Researcher: A phenylalanine stands out among the many charged residues of this site, on a PadR family transcriptional regulator from Cytophagales.

The target sequence is MIETRLGDFEETVMLIVGILGDAEAYAFRIAKAFEQRTGRSISIGAVHSTLDRLETKGFVRSSLKNATSERGDRKKRIFVITALGKRVLKESMEFKVQLWKEYPAFAGKLGLTE

The starting minibinder, 68 residues long, is SEREALAEDQRALADFERQRRSLRAEIAAGGPDLAEKRLELLEAELNIQLYRRRIRARRRRIAELEAQ

The predicted pose of the binder on its target:
């Protein structure tokens, strides 16, 4: 039984880490990408604390690297999803997909154009 | 090992402290992207606080192991 389910915000942050990819996923860029995709503002502090919790749980790992999008000498704390993190994220997504499929044929019959 | 992890964290902290100094100088000099630089400074400061805590915890663990 999996006791390590993700909160919604943790899940979104992990997805964004994966989307940004190697050498791009540091807190500032994650916050910017979150805002661009959700239309909602988020503080770097909230992203930073969430990444710290995810790293403590073993779902992400960080290292000090030059960011691909940065041309200067300034290294960033870059995050990647671990094998464990990928498993937990996959299970979380599959669970939601399963529930969506169980939703009375509402989504398929009504067409979600809104 | 704990000592190797400590050395890595110490190097990371030093890098973040250099970034803080550089960003503070850039902000004081003015110029473009001031808001972005202030956010980068905040990120560096958060990492400094985190790594200072990590280093203290690693030193305590090493001291405990060596006291056995």
């Amino acid at each position: 039984m999996i006791e390590t389910r993700l909160g919604d915000f943790e899940e979104t942050v992990m997805l964004i880490v994966g989307i940004l990819g190697d050498a791009e996923a540091y807190a500032f860029r994650i916050a910017k990408a979150f805002e661009q995709r959700t239309g909602r503002s988020i503080s770097i502090g909230a992203v930073h604390s969430t990444l710290d919790r995810l790293e403590t749980k073993g779902f992400v790992r960080s290292s000090l690297k030059n960011a691909t999008s940065e041309r200067g000498d300034r290294k960033k704390r870059i995050f990647v999803i671990t094998a464990l993190g990928k498993r937990v994220l996959k299970e979380s997504m599959e669970f939601k997909v399963q529930l969506w499929k169980e939703y009375p044929a509402f989504a398929g019959k009504l067409g979600l154009t809104e | 090992s704990e000592r190797e992890a400590l050395a890595e964290d110490q190097r990371a902290l030093a890098d973040f402290e250099r970034q803080r100094r550089s960003l503070r100088a850039e902000i004081a000099a003015g110029g473009p992207d001031l808001a972005e630089k202030r956010l980068e400074l905040l990120e560096a400061e958060l990492n400094i606080q985190l790594y200072r805590r990590r280093i203290r915890a690693r030193r305590r663990r090493i001291a405990e192991l060596e006291a056995q």

Modeller: Every structure and outcome here is a computational prediction, and none comes from an assay. Two binder helices face the site. Mutations are always in the binder, and contact partners are the target's unless I say otherwise. Each round builds on, and is compared with, the best design so far, called the reference.

Researcher: On helix 2, the binder's Glu43 rests against Ala27 and hydrogen-bonds to the backbone of Ala27 and Phe28. Does glutamate 43 to arginine weaken binding?

Modeller: Yes, predicted binding is far weaker, and no reliable pose emerges. A carboxylate can accept hydrogen bonds from backbone amides, a job that arginine, a donor, presumably cannot take over.

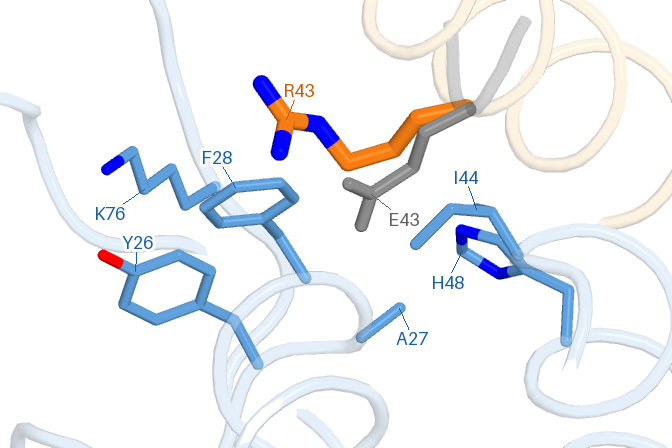
Glutamate 43 to arginine, with the old side chain gray, the new one orange, and target residues including Ala27 and Phe28 blue. Throughout, dashed lines are the polar contacts of just the one model drawn; the description keeps to bonds found in a majority of the models.

Researcher: The binder's Glu36 touches Phe28, and its Leu50 touches His48. Is binding impaired by glutamate 36 to tyrosine with leucine 50 to isoleucine?

Modeller: Yes, severely, in the prediction. The binder cannot be placed with confidence, so no contacts reveal which mutation is responsible.

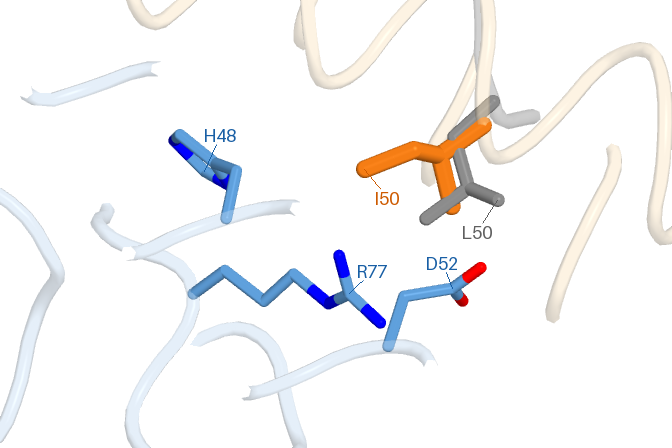
Leucine 50 to isoleucine, with target His48, Asp52 and Arg77.

Researcher: On helix 1, the binder's Gln19 lies against Arg74 and hydrogen-bonds to the Lys75 backbone. What happens to affinity with glutamine 19 to arginine?

Modeller: Predicted affinity falls sharply, leaving no dependable pose. The likely trouble is added positive charge beside Arg74, Lys75 and Lys76.

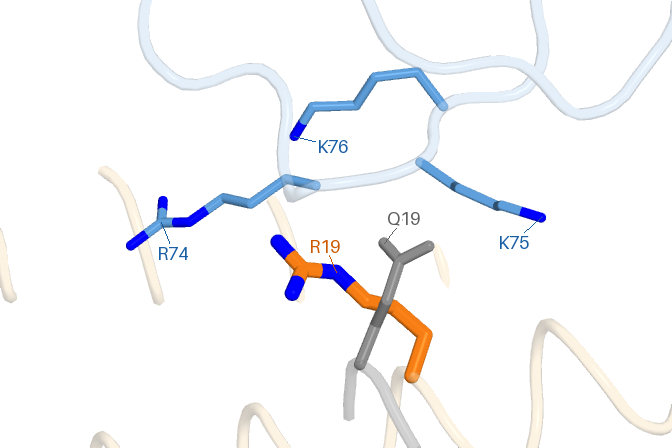
Glutamine 19 to arginine, with target Arg74, Lys75 and Lys76.

Researcher: Does leucine 50 to histidine, replacing the side chain that leans on His48, weaken binding?

Modeller: No, it strengthens predicted binding, and this design becomes the reference. The new His50 lies against Arg77 and hydrogen-bonds to it. The binder's Asn47 also settles against Arg77, while its Arg54 no longer crowds that like charge. A polar partner probably suits this charged patch better than leucine.

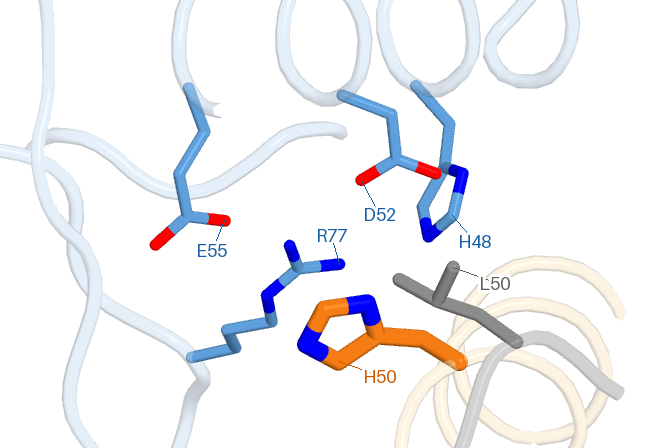
Leucine 50 to histidine, with target His48, Asp52, Glu55 and Arg77.

Researcher: The binder's Leu46, on helix 2, nestles against Ile44 and His48. Is binding impaired by leucine 46 to phenylalanine?

Modeller: Yes, modelled binding is impaired. The ring meets Gly45 and His48 but leaves Ile44, and the binder's Asn47 loses its hydrogen bond to His48. The larger side chain may fit poorly and disturb its neighbour.

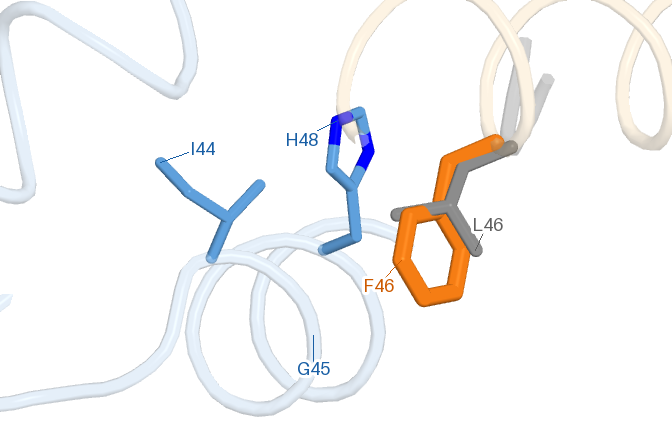
Leucine 46 to phenylalanine, with target Ile44, Gly45 and His48.

Researcher: The reference keeps Leu46 on Ile44 and His48, while its Arg54 only grazes Glu55 and Ser62. What happens to affinity with leucine 46 to isoleucine plus arginine 54 to leucine?

Modeller: Computed affinity falls steeply. Isoleucine keeps both partners, the new Leu54 finds no lasting contact, and the binder's Asn47 again loses its bond to His48. Altered branching or the lost charge could be responsible, but this round cannot separate them.

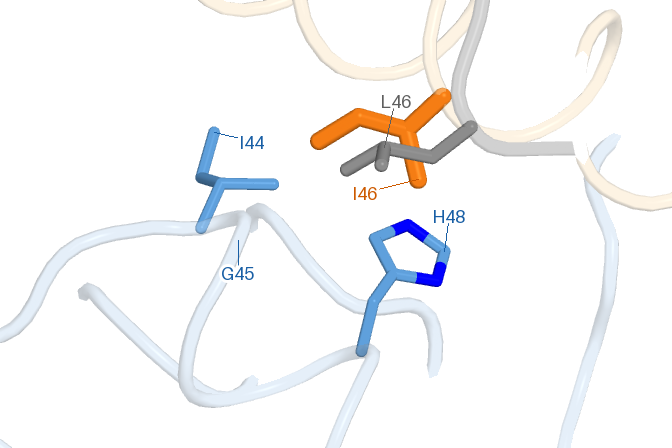
Leucine 46 to isoleucine, with target Ile44, Gly45 and His48.

Researcher: On helix 1, the binder's Asp15 touches Leu64 and its Leu23 touches Arg74. Does aspartate 15 to asparagine with leucine 23 to tyrosine weaken binding?

Modeller: No, predicted binding strengthens, and both mutations join the reference. The old contacts remain, while asparagine adds a hydrogen bond to the Lys75 backbone and tyrosine adds one to Lys76. Together these apparently outweigh a lost salt bridge between the binder's Glu40 and Arg74.

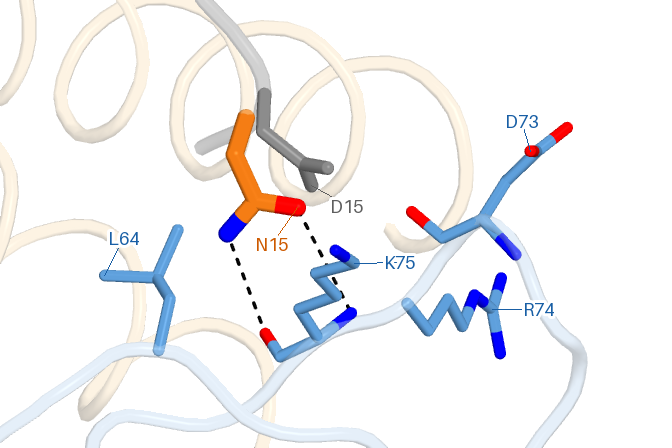
Aspartate 15 to asparagine, with target Leu64, Asp73, Arg74 and Lys75.

Researcher: The binder's Gln19 engages Arg74 and the Lys75 backbone, and its His50 engages Arg77. Is binding impaired by glutamine 19 to aspartate with histidine 50 to tyrosine?

Modeller: No, it's predicted to be roughly preserved, and the reference stays. Aspartate forms a salt bridge with Arg74, while tyrosine rests on Arg77 and hydrogen-bonds to Glu55. Binder positions 15 and 19 both lose their bonds to the Lys75 backbone, so gains and losses may cancel.

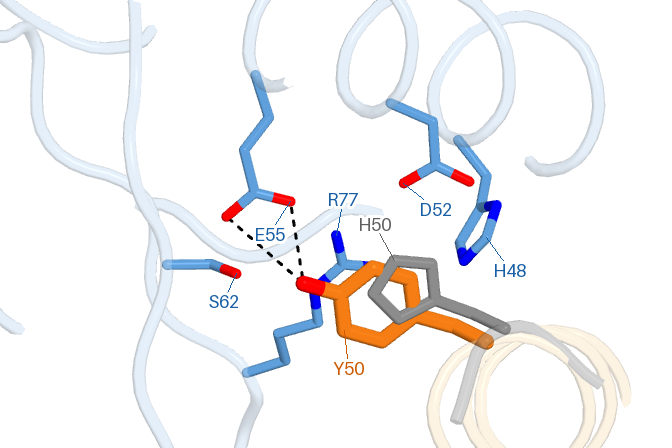
Histidine 50 to tyrosine, with target residues including Glu55 and Arg77.

Researcher: The binder's Ala12 and Asn15 both touch Leu64, and the asparagine bonds to the Lys75 backbone. What happens to affinity with alanine 12 to methionine plus asparagine 15 to tyrosine?

Modeller: Predicted affinity falls. Both still touch Leu64, and tyrosine bonds to the backbone of Asp73 and Lys75. However, the binder's Phe16 and Tyr51 leave Arg77, and its Gln19 stops resting on Arg74. The added bulk may shift the binder, costing more than the new contacts repay.

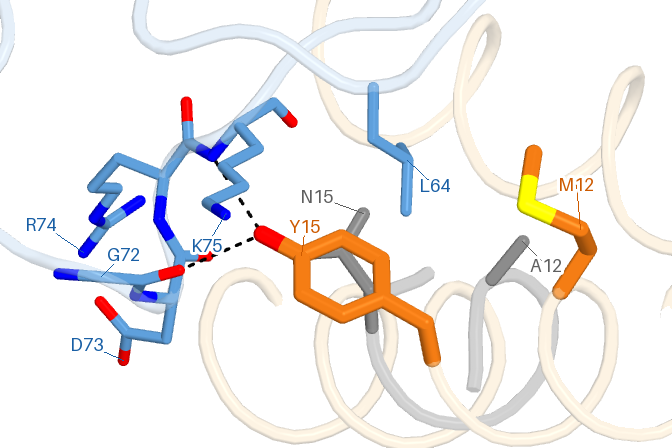
Asparagine 15 to tyrosine and alanine 12 to methionine, with target residues including Leu64, Asp73 and Lys75.

Researcher: The binder's Glu43 holds the backbone of Ala27 and Phe28, and its Asn47 hydrogen-bonds to His48 and Arg77. Does glutamate 43 to tyrosine with asparagine 47 to histidine weaken binding?

Modeller: Yes, greatly, according to the prediction, which offers no trustworthy pose. Rings probably cannot reproduce those hydrogen bonds, though neither mutation is isolated.

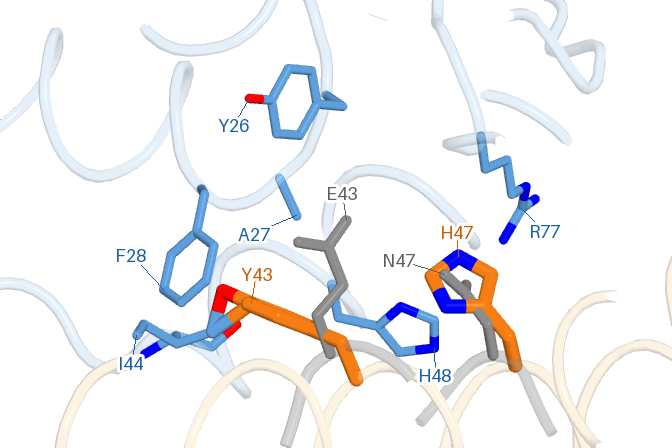
Glutamate 43 to tyrosine and asparagine 47 to histidine, with target residues including Ala27, Phe28, His48 and Arg77.

Researcher: Is binding impaired by alanine 12 to glutamine with asparagine 15 to aspartate, where both old residues touch Leu64 and the asparagine bonds to Lys75?

Modeller: Yes, modelled binding is heavily impaired. Glutamine keeps Leu64, but aspartate only brushes Leu64 and Lys75, and the binder's Phe16 and Tyr51 leave Arg77. Aspartate cannot donate a hydrogen bond to a backbone carbonyl, which may explain part of the loss.

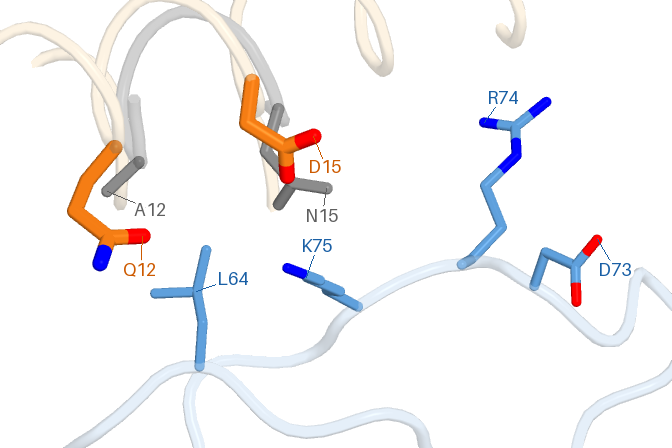
Asparagine 15 to aspartate and alanine 12 to glutamine, with target residues including Leu64 and Lys75.

Researcher: The current reference still has Glu43 on the backbone of Ala27 and Phe28. What happens to affinity when glutamate 43 to arginine is introduced here?

Modeller: Computed affinity falls sharply. This time there is a pose, with arginine off that backbone and against the positive Lys76, which loses its bond to the binder's Tyr23. That suggests repulsion on top of a lost anchor.

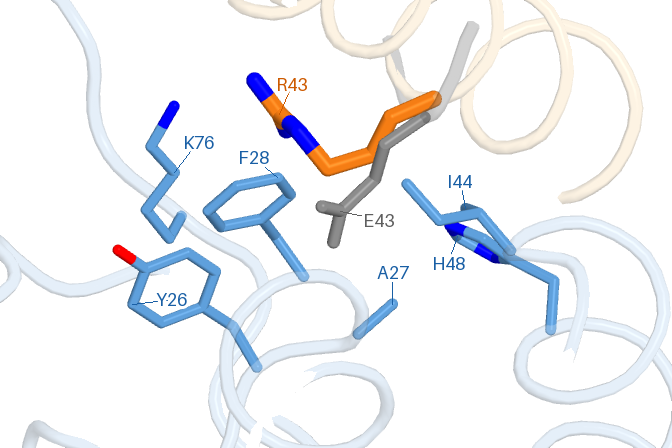
Glutamate 43 to arginine, with target residues including Ala27, Phe28 and Lys76.

Researcher: Does alanine 12 to threonine with asparagine 15 to aspartate, again at the contacts with Leu64 and the Lys75 backbone, weaken binding?

Modeller: Yes, predicted binding is much weaker. Threonine touches Leu64, while aspartate hardly reaches Leu64 or Lys75. The two similar rounds cast suspicion on their shared aspartate, although both also enlarge binder position 12.

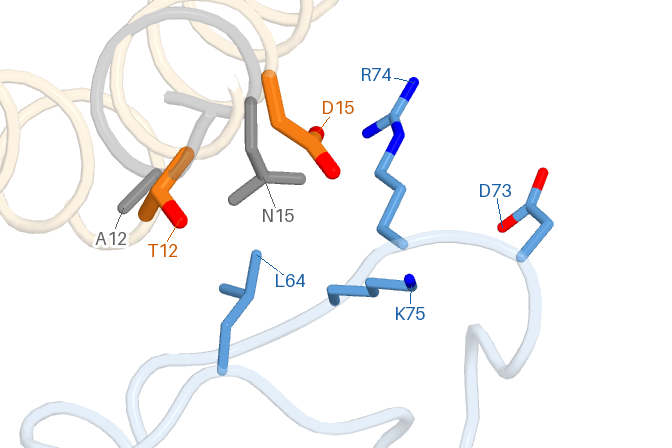
Asparagine 15 to aspartate and alanine 12 to threonine, with target residues including Leu64 and Lys75.

Researcher: The binder's Phe16, on helix 1, spans Leu64, Lys76 and Arg77, and its His50 bonds to Arg77. Is binding impaired by phenylalanine 16 to leucine with histidine 50 to glutamine?

Modeller: Yes, it's predicted to be impaired. Leucine reaches only Leu64, glutamine turns to Asp52, and the binder's Tyr51 also leaves Arg77. Stripping the rings from around that arginine is the likely cost.

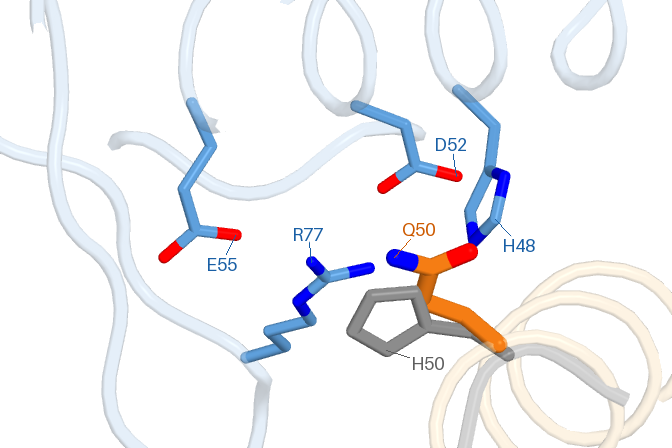
Histidine 50 to glutamine, with target His48, Asp52, Glu55 and Arg77.

Researcher: On helix 2, the binder's Leu39 touches Phe28 and Ile44, and its Asn47 bonds to His48 and Arg77. What happens to affinity with leucine 39 to asparagine plus asparagine 47 to aspartate?

Modeller: Predicted affinity rises, and both mutations enter the reference. The new Asn39 keeps leucine's partners, while Asp47 retains the His48 bond and forms a salt bridge with Arg77. That charge pairing is a plausible cause, but neither mutation appears alone.

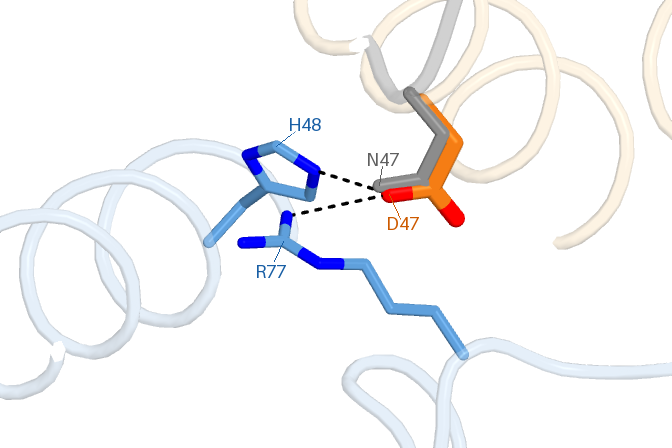
Asparagine 47 to aspartate, with target His48 and Arg77.

Researcher: The binder's Tyr23 lies on Arg74 and bonds to Lys76, and its Leu46 covers Ile44 and His48. Does tyrosine 23 to glutamine with leucine 46 to glutamate weaken binding?

Modeller: Yes, modelled binding is far weaker. Glutamine just skims Arg74 and misses Lys76, while glutamate keeps only His48. Losing the ring and putting a charge beside nonpolar Ile44 could each contribute.

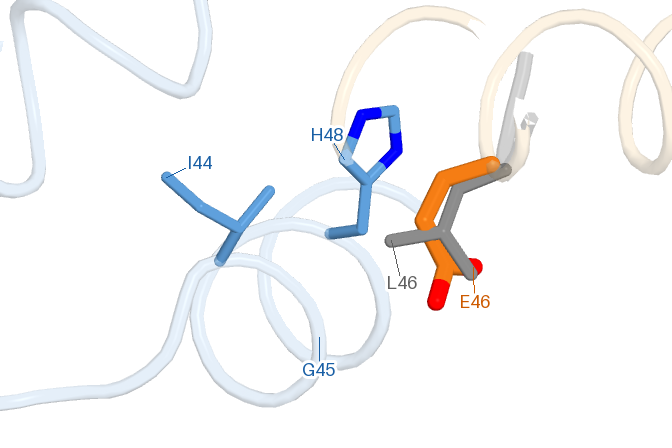
Leucine 46 to glutamate, with target Ile44, Gly45 and His48.

Researcher: The binder's Asn15 contacts Leu64 and Lys75, and its Tyr23 contacts Arg74 and Lys76. Is binding impaired by asparagine 15 to aspartate with tyrosine 23 to leucine?

Modeller: Yes, computed binding is impaired. These restored starting residues touch Lys75 and Arg74 respectively, but their hydrogen bonds to Lys75 and Lys76 are absent. New salt bridges from the binder's Glu40 and Glu43 apparently do not compensate.

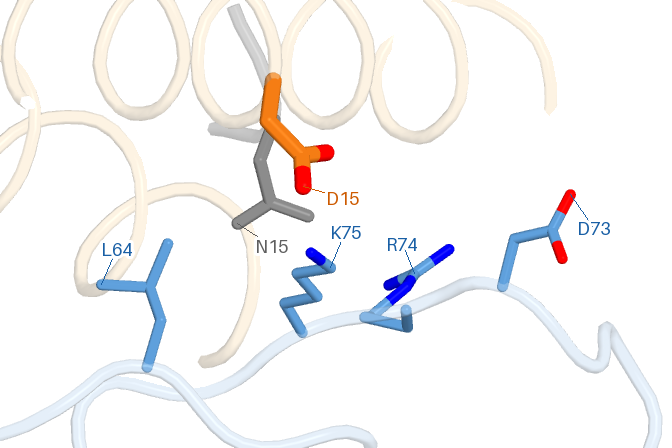
Asparagine 15 to aspartate, with target Leu64, Asp73, Arg74 and Lys75.

Researcher: The binder's Ala12 now only grazes Leu64, as its Leu42 on helix 2 does Ile44. What happens to affinity with alanine 12 to aspartate plus leucine 42 to tyrosine?

Modeller: Predicted affinity falls steeply. Aspartate meets Leu64, tyrosine meets Gly45, and the binder's Gln19 loses a hydrogen bond to Lys76. These contacts do not explain so large a drop.

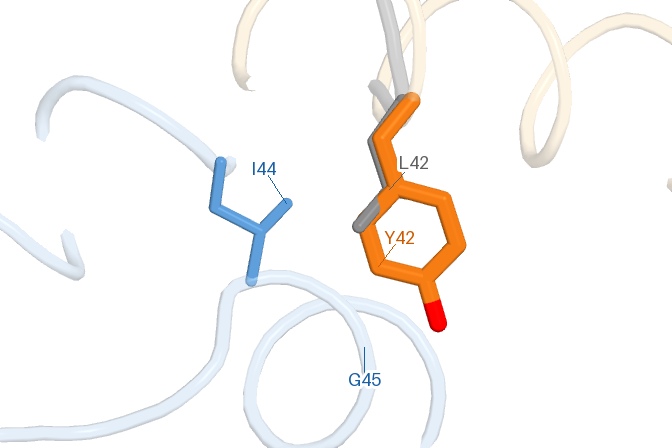
Leucine 42 to tyrosine, with target Ile44 and Gly45.

Researcher: Which design is best overall?

Modeller: The one combining leucine 50 to histidine, aspartate 15 to asparagine, leucine 23 to tyrosine, leucine 39 to asparagine and asparagine 47 to aspartate. It is predicted to bind far better than the start, with a confidently modelled interface.

Its sequence is SEREALAEDQRALANFERQRRSYRAEIAAGGPDLAEKRNELLEAELDIQHYRRRIRARRRRIAELEAQ

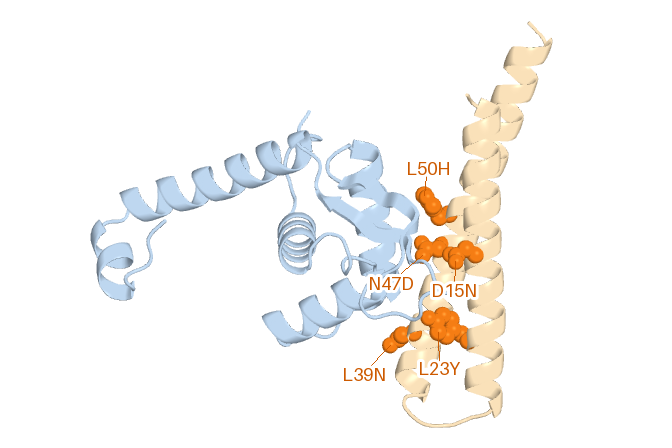
The final complex, with the target pale blue, the binder pale orange, and side chains that differ from the start as orange spheres.

Researcher: What does this target want from a binder?

Modeller: On binder helix 2, the predictions favor glutamate at 43 for the backbone of Ala27 and Phe28, leucine at 46 against Ile44 and His48, and aspartate at 47 and histidine at 50 beside Arg77. On helix 1, they favor neutral amides at 15 and 19 for the Lys75 backbone, phenylalanine at 16 across Leu64, Lys76 and Arg77, and tyrosine at 23 for Arg74 and Lys76. Single mutations support the choices at 19, 43, 46 and 50, while the rest depend on pairs.

They disfavor arginine at binder position 19 or 43 and phenylalanine at 46. Less certainly, they argue against aspartate at 15, anything larger than alanine at 12, and changes that pull the binder's rings away from the target's Arg77.